The target is an actinomycete RimI-like enzyme of the ribosomal protein S18 acetylase type.

Target sequence: MSEIEIRVVRYDSLVAQQLVADALADLGRRYGGSGDETPVDVRDFESPSGAFLVAYLGGEPVGCGAWRSHGDDGETAELKRMYTAPAARGRGVARAVLGAVERSAREHGRKRLILECGDKQPEAIAMYESCGYVRIENFGYYRDSPDCLSYGRPL

Starting binder sequence: NADEKFTEAQIDEILRSFSEEEKAQFQRLAKTHREFVKLAKTDGRYAEAARELGRMVRLVLAAARERM

Modelled complex:
Amino acid sequence: MSEIEIRVVRYDSLVAQQLVADALADLGRRYGGSGDETPVDVRDFESPSGAFLVAYLGGEPVGCGAWRSHGDDGETAELKRMYTAPAARGRGVARAVLGAVERSAREHGRKRLILECGDKQPEAIAMYESCGYVRIENFGYYRDSPDCLSYGRPL
Amino acid sequence: NADEKFTEAQIDEILRSFSEEEKAQFQRLAKTHREFVKLAKTDGRYAEAARELGRMVRLVLAAARERM
Repeated sequence: MSEIEIRVVRYDSLVAQQLVADALADLGRRYGGSGDETPVDVRDFESPSGAFLVAYLGGEPVGCGAWRSHGDDGETAELKRMYTAPAARGRGVARAVLGAVERSAREHGRKRLILECGDKQPEAIAMYESCGYVRIENFGYYRDSPDCLSYGRPL
Repeated sequence: NADEKFTEAQIDEILRSFSEEEKAQFQRLAKTHREFVKLAKTDGRYAEAARELGRMVRLVLAAARERM
């Protein structure tokens, strides 16, 4: 089995921005427009308030995911920036990144991880549900969108 | 600073500090930015994506300069 290596990187690093750009371009080509317009700050993904993680296969960056603090209770983390490069799909990269994000958030004292997912992403939905995520009340930037499905799980 | 503009000379100086892999990654990012700028010229739906990609390019350059 290929070994997936996960590293914490700065959000303003080249590798992080390249993967975010790849995700944005993928969504733009498939759906038109700008993709996820949720406001983010570089500092959202820095310790202790968050983290940005990159998955490598054979030294190549192939996926990413991040968490940031949600609200001000010190307990809730929000999953953001999940992406897997097309050539690396179907190889467990997304699950590995999700696990690493969960561990990072738990190590920083978070008690739950929440996320927003488009309702036309059946593979992503299936993955989250298989990992113990359950539907929750919508939150965040897309809370009023009929196409947004919010999920959460305890850490 | 994502709003900061860089001259060609400033960009060249920053790029000289990059490894060959970093240069290749940066060129991919810059190419994606240019592609979306071109799309936005004829389809306004891409205007914000083009701006976001431009901010990403500038963010990388600013972060690299600060660490030189």

Every structure and outcome described here is a computed view of the interface, not a laboratory measurement.

## Mutant 1: L29Y/F36H

The first edits to consider are L29Y/F36H: predicted binding worsens greatly. In helix 2 of the starting binder, the backbone of Leu29 hydrogen-bonds to target Gln18, and Phe36 rests on target Ala25. The mutant cannot be placed reliably on the target. Added bulk at 29 or added polarity at 36 could be responsible, and the starting design is retained.

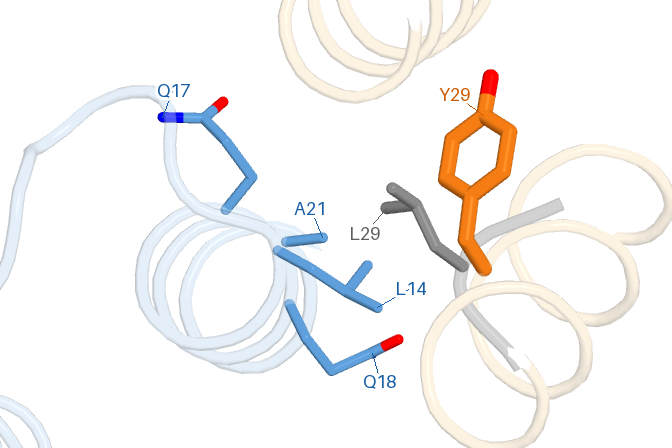
L29Y laid onto the earlier design's pose, with the old side chain gray, the new one orange, and target Leu14, Gln17, Gln18 and Ala21 blue. Dashes in these pictures mark polar contacts in a single prediction; the text goes by what most predictions agree on, which may be fewer bonds.

## Mutant 2: Q25L

One edit is made to the binder, Q25L, and the predicted outcome is a steep decline in binding. Gln25, in helix 2, lies against target Leu14. A second leucine might seem a natural partner, yet no dependable binding arrangement emerges. Its branched shape may fit poorly, although the original contact does not explain so large a loss.

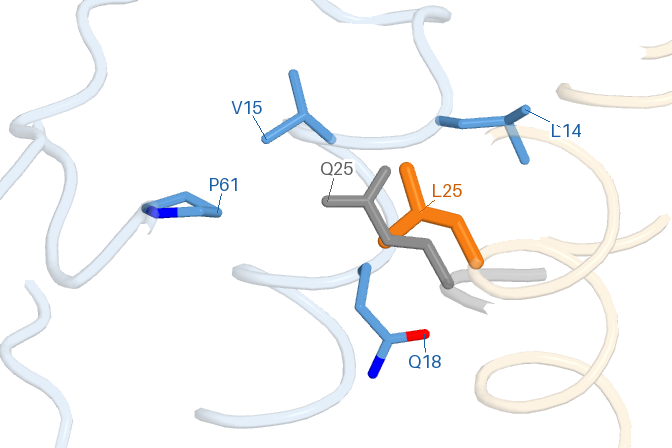
Q25L with target Leu14, Val15, Gln18 and Pro61.

## Mutant 3: L53E

With L53E installed, the design is expected to be a far inferior binder. Leu53, in helix 3, covers target Ala21 and Leu24, whereas glutamate reaches only Ala21. Binder Glu52 also loses touch with Leu24. New packing, of binder Leu29 against target Gln17 and Gln18 and of binder Met56 against target Leu24, does not compensate. The likely cost is drawing a carboxylate out of water and onto a nonpolar surface.

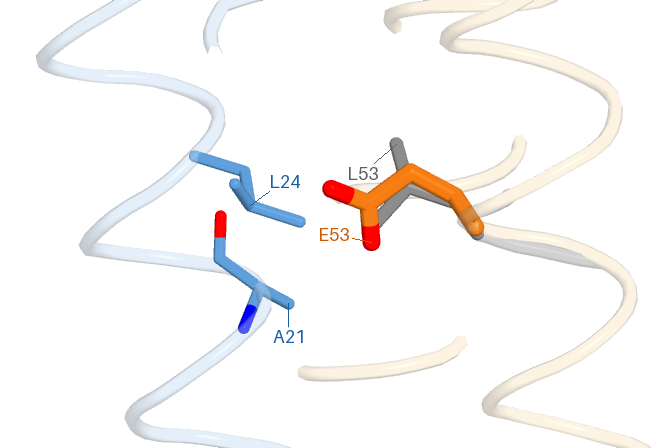
L53E beside target Ala21 and Leu24.

## Mutant 4: Q25P/F36V

The Q25P/F36V mutant, modelled with the target, appears to be a much weaker binder. The edits replace the helix 2 side chains that meet target Leu14 and Ala25, respectively, and the binder's position becomes uncertain. Proline lacks the backbone NH that a helix needs, while valine has less reach than phenylalanine. Either could account for the loss.

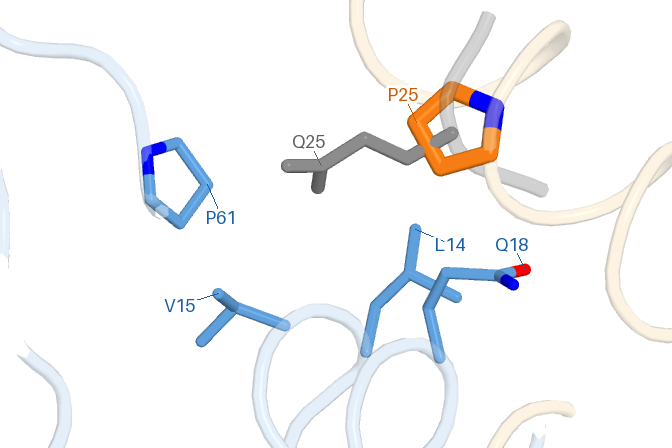
Q25P with target Leu14, Val15, Gln18 and Pro61.

## Mutant 5: M56K

The edit at issue here is M56K: predicted binding worsens. From helix 3, Met56 spans target Gln17, Val20 and Ala21. Lysine keeps the last two contacts and gives up the first. Its flexible hydrocarbon stem can partly imitate methionine, but its charged tip probably suits this largely nonpolar patch less well.

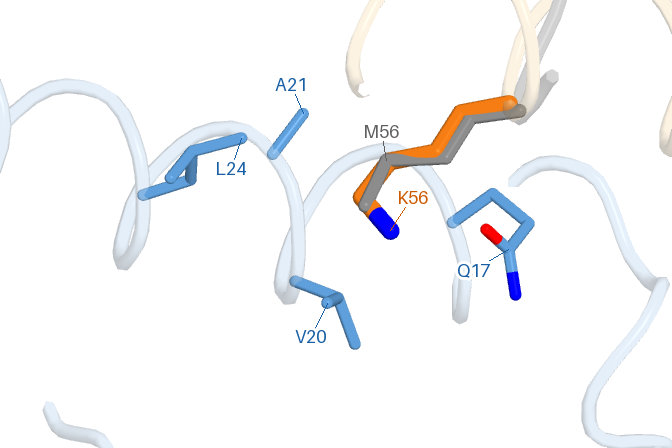
M56K among target Gln17, Val20, Ala21 and Leu24.

## Mutant 6: R67W

The binder receives R67W, and the computed outcome is essentially no change in binding. Arg67, near the end of helix 3, touches target Arg10 despite their shared positive charge. Tryptophan preserves the contact and removes the repulsion, which may have been mild at a site open to water. The starting design remains the best design so far.

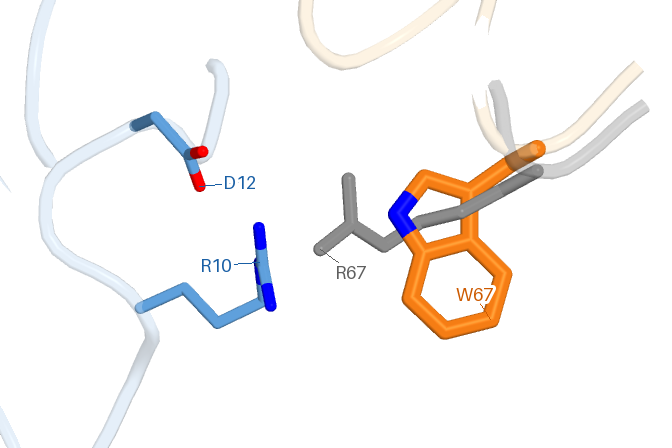
R67W near target Arg10 and Asp12.

## Mutant 7: R28K/V60E

With R28K/V60E in place, the design is predicted to bind far less well. Arg28 of helix 2 ordinarily leans on target Gln18 and forms a salt bridge with target Asp22, while Val60 of helix 3 meets target Leu14 and Gln17. The mutant's contacts are too uncertain to describe. Lysine keeps the charge at 28, so a new carboxylate beside Leu14 is the more obvious suspect, but the two edits cannot be separated.

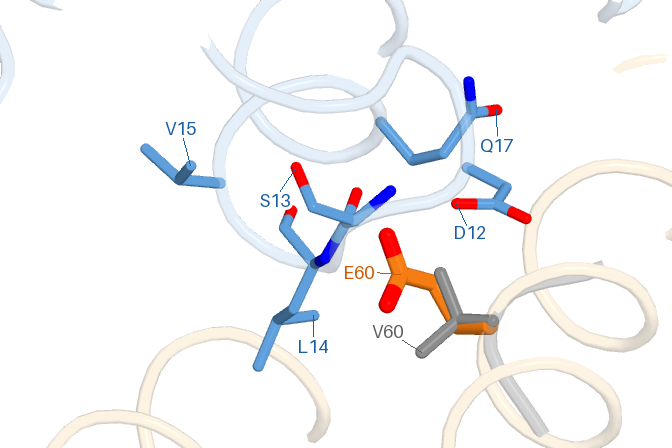
V60E laid onto the earlier design's pose, with target Asp12, Ser13, Leu14, Val15 and Gln17.

## Mutant 8: L29R/E52R

Modelled in complex with the target, L29R/E52R seems a far weaker binder. Before the edits, binder Leu29 makes its backbone hydrogen bond to target Gln18, and Glu52 of helix 3 touches target Leu24. Afterwards, no well-defined complex is found. Two long, positive side chains may crowd the interface or bury charge, though the share of each is unknown.

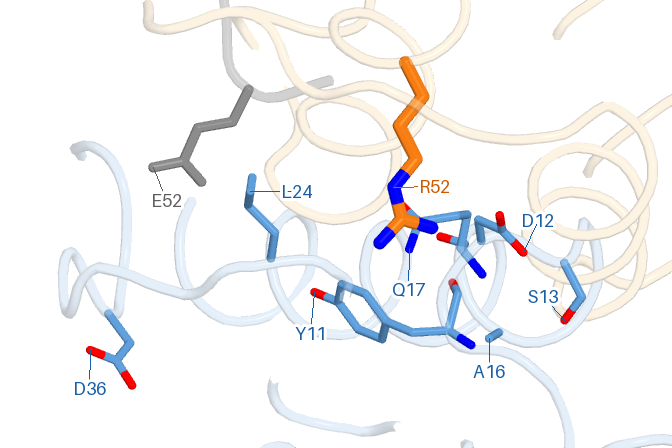
E52R laid onto the earlier design's pose, with target residues including Gln17, Leu24 and Asp36.

## Mutant 9: L53K/R67Y

For the pair L53K/R67Y, predicted binding worsens sharply. Binder Leu53 sits on target Ala21 and Leu24, and binder Arg67 on target Arg10, but their replacements cannot be located with confidence. Since position 67 tolerates tryptophan and position 53 fares badly with glutamate, the charge introduced at 53 is the likelier cause.

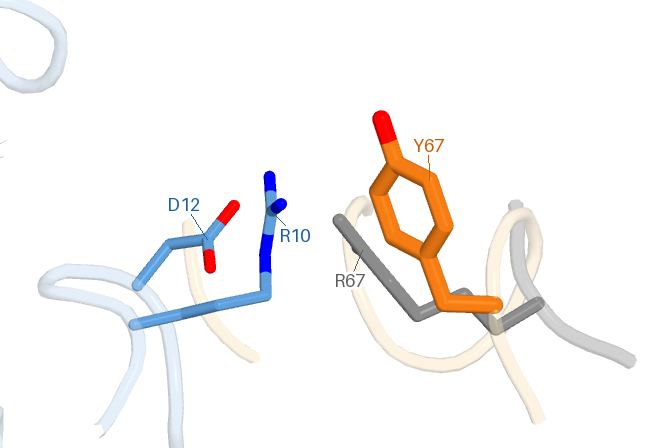
R67Y near target Arg10 and Asp12.

## Mutant 10: F36H/R45A

Two edits are made, F36H/R45A, and the result is a large decline in predicted binding. Histidine at 36 only grazes target Ala25, where phenylalanine makes a packing contact. In helix 3, the contact of Arg45 with target Gly32 gives way to a hydrogen bond between the backbones of Ala45 and target Ser34. Reduced side-chain packing at both sites plausibly outweighs that new bond.

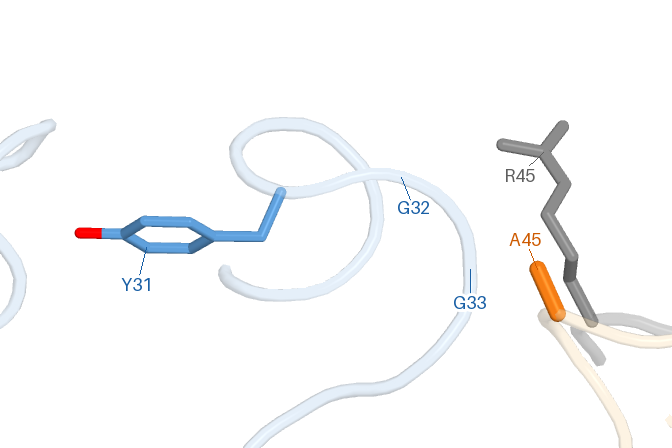
R45A beside target Tyr31, Gly32 and Gly33.

## Mutant 11: L29K

With L29K installed, the binder is expected to prove greatly inferior. Leu29 hydrogen-bonds to target Gln18 through its backbone, which lysine could in principle also do, yet the mutant has no trustworthy placement. This suggests that the leucine side chain matters too, perhaps for its compact, nonpolar shape. None of the edits up to this point is carried forward.

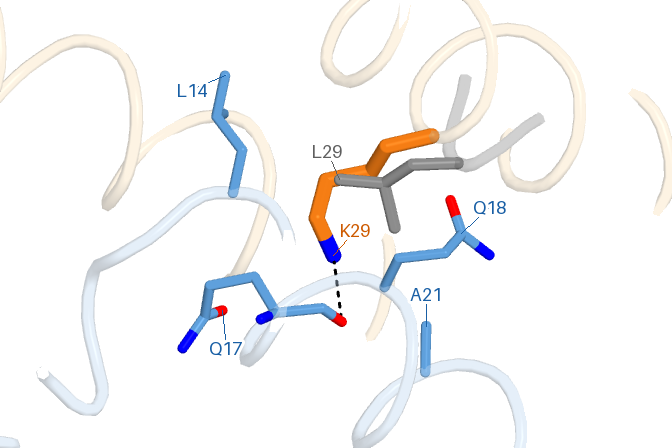
L29K with target Leu14, Gln17, Gln18 and Ala21.

## Mutant 12: E48R

The E48R mutant, modelled with the target, is seemingly a stronger binder. Glu48, in helix 3, touches Ser34 in a target loop, whereas arginine lies against target Glu37. Binder Glu52 loses its contact with target Leu24. No salt bridge is seen, but exchanging a negative side chain for a positive one probably suits the acidic loop. This mutant becomes the best design so far.

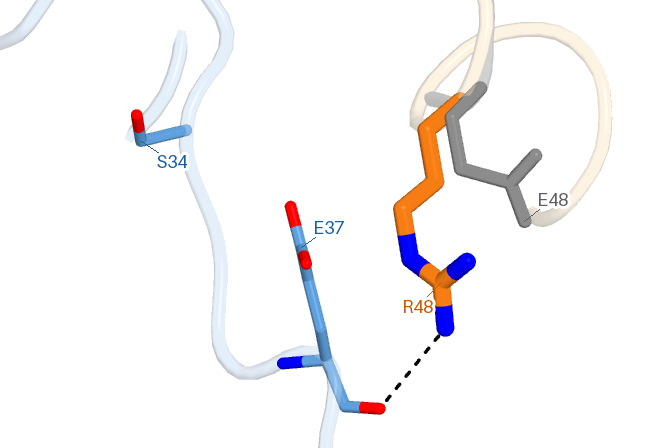
E48R with target Ser34 and Glu37.

## Mutant 13: L53T/M56R

Here L53T/M56R is added to the E48R design: predicted binding worsens greatly. Binder Leu53 and Met56, about a turn apart, together cover target Val20, Ala21 and Leu24. With a short polar residue at one position and a charged one at the other, the binder finds no clear seat. Loss of nonpolar cover is a reasonable explanation, consistent with L53E and M56K.

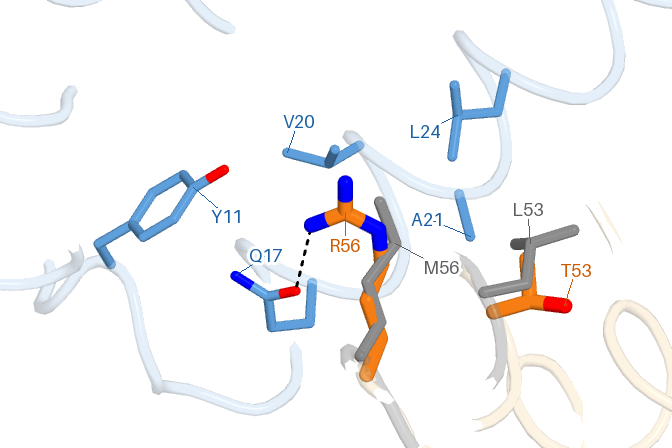
L53T/M56R with target Tyr11, Gln17, Val20, Ala21 and Leu24.

## Mutant 14: L59K

The edit L59K is made, and the computed outcome is a severe decline in binding. Leu59, in helix 3, nestles among target Asp12, Gln17 and Val42. Lysine might conceivably pair with the aspartate, but the modelled complex becomes unreliable. The site appears to reward leucine's packing more than an opposite charge, and the edit is dropped.

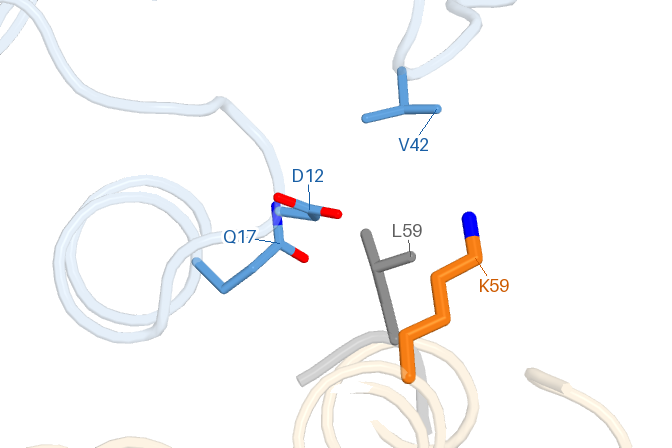
L59K among target Asp12, Gln17 and Val42.

## Mutant 15: A2G

With A2G installed, the design is predicted to be a superior binder. Position 2 lies in the binder's N-terminal loop, and neither alanine nor glycine holds a steady contact there. Its neighbour Asn1, however, now touches and hydrogen-bonds to target Asp41 and also bonds to the backbone of target Val42, while binder Phe26 loses contact with target Leu14. Glycine's backbone freedom may let the terminus turn toward the target. A2G joins E48R in the best design so far.

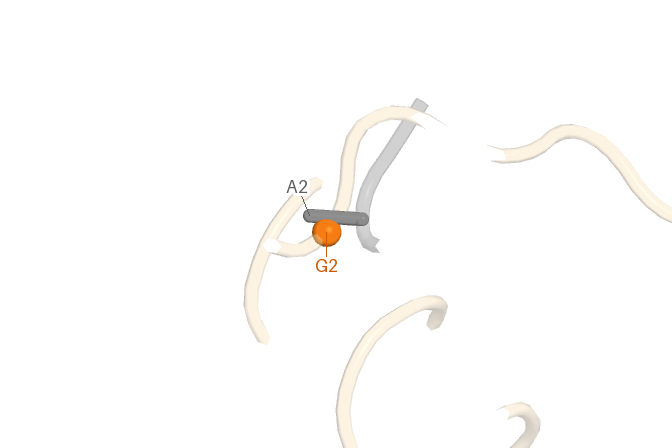
A2G, with no target residue close enough to be drawn.

## Mutant 16: M56H

In the modelled complex, M56H appears to make a weaker binder. Histidine retains methionine's contacts with target Val20 and Ala21 and replaces packing against target Gln17 with a hydrogen bond. Binder Arg28 also stops resting on target Gln18. As with lysine, a more polar side chain seems a poorer match for this patch, even with a bond gained. Met56 stays.

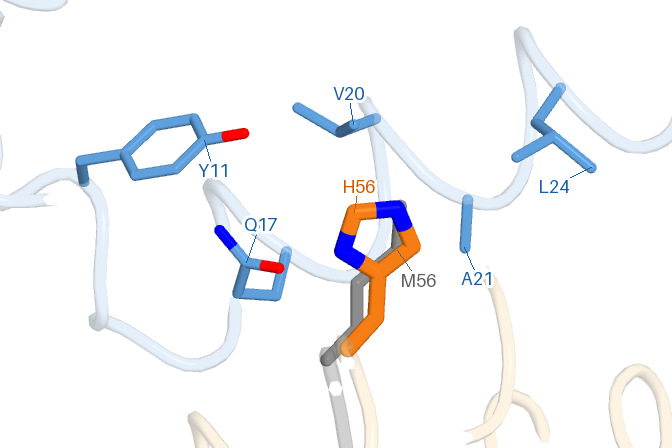
M56H with target Tyr11, Gln17, Val20, Ala21 and Leu24.

## Mutant 17: Q25M/E66R

The edits in question are Q25M/E66R: predicted binding improves. Where Gln25 touches only target Leu14, methionine extends across Leu14, Val15 and Gln18, and binder Phe26 regains its contact with Leu14. An unbranched, flexible chain may settle where leucine cannot. In helix 3, Glu66 has no steady partner, but arginine forms a salt bridge with target Asp12, despite approaching the like charge of target Arg10. Either edit or both could supply the gain, and both enter the best design so far.

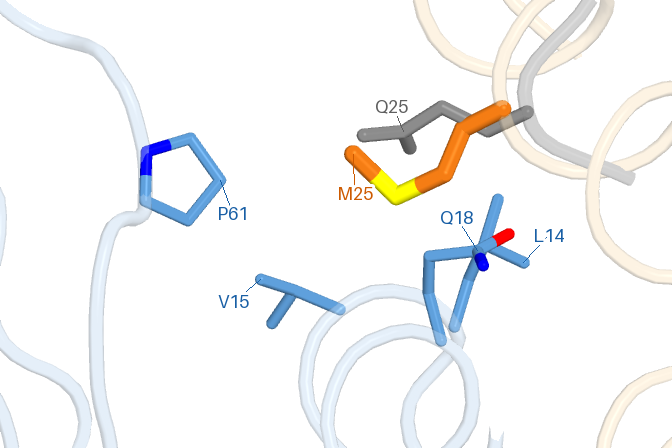
Q25M with target Leu14, Val15, Gln18 and Pro61.

## Mutant 18: R28H

The binder is given R28H, and the predicted outcome is a decline in binding. Arg28 lies along target Gln18 and forms a salt bridge with target Asp22. Histidine keeps the packing and hydrogen-bonds to both residues, but it is shorter and mostly uncharged at neutral pH. These bonds apparently do not make up for the ion pair, so Arg28 is retained.

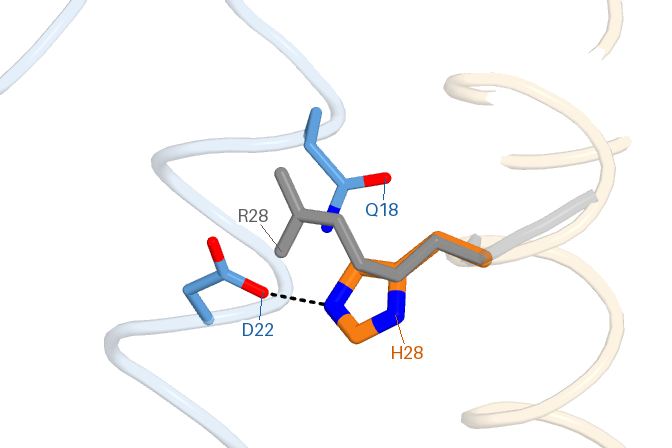
R28H beside target Gln18 and Asp22.

## Mutant 19: L29Y

With L29Y added by itself, the design is expected to be a far inferior binder. Tyrosine presses against target Gln17 and Ala21, and the backbone hydrogen bond to target Gln18 disappears. Binder Phe18, Thr32 and Phe36 gain contacts with target Leu14, Ala21 and Leu24, respectively. Meanwhile, binder Asn1 loses its hydrogen bonds to target Asp41 and Val42, and Phe36 leaves target Gly28. Such scattered changes suggest that the larger ring shifts the binder into a poorer fit. The edit is discarded.

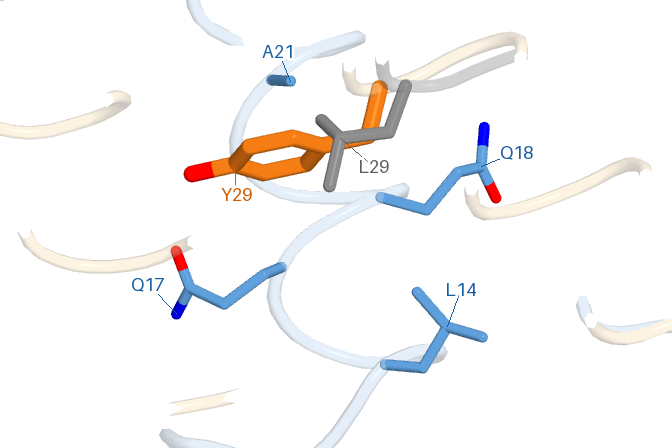
L29Y with target Leu14, Gln17, Gln18 and Ala21.

## The resulting design

The best design overall carries A2G/Q25M/E48R/E66R. It is predicted to bind far better than the starting design, and its interface is modelled with confidence.

Final binder sequence: NGDEKFTEAQIDEILRSFSEEEKAMFQRLAKTHREFVKLAKTDGRYARAARELGRMVRLVLAAARRRM

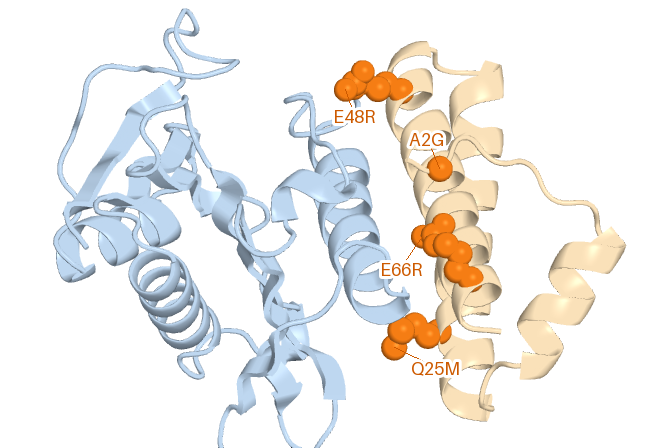
The whole final complex, with the target pale blue, the binder pale orange, and side chains that differ from the start as orange spheres.

## What the target asks of a binder

The predictions favor a nonpolar centre laid against the target helix that carries Leu14, Val20, Ala21, Leu24 and Ala25. Single edits support keeping leucine at binder positions 29 and 53, methionine at 56, and leucine at 59, which also reaches target Val42. Binder Phe36 and Val60 belong to the same surface, although the evidence for them comes only from paired edits. At binder position 25, shape seems to matter: methionine is part of a favorable pair of edits, while leucine is strongly disfavored.

Around this centre, the predictions favor arginines facing the target's acidic residues: binder Arg28 at Asp22, Arg48 at Glu37 and, with its separate contribution unknown, Arg66 at Asp12. Glycine at binder position 2 is also preferred, probably because it lets Asn1 reach target Asp41 and Val42. Binder position 67 accepts arginine and tryptophan about equally.

The edits to avoid, on these predictions, are charged residues at binder positions 29, 53, 56 and 59, a bulky tyrosine at 29, and histidine at 28 or 56, where new hydrogen bonds seem a poor exchange for a salt bridge or a well-fitted nonpolar side chain.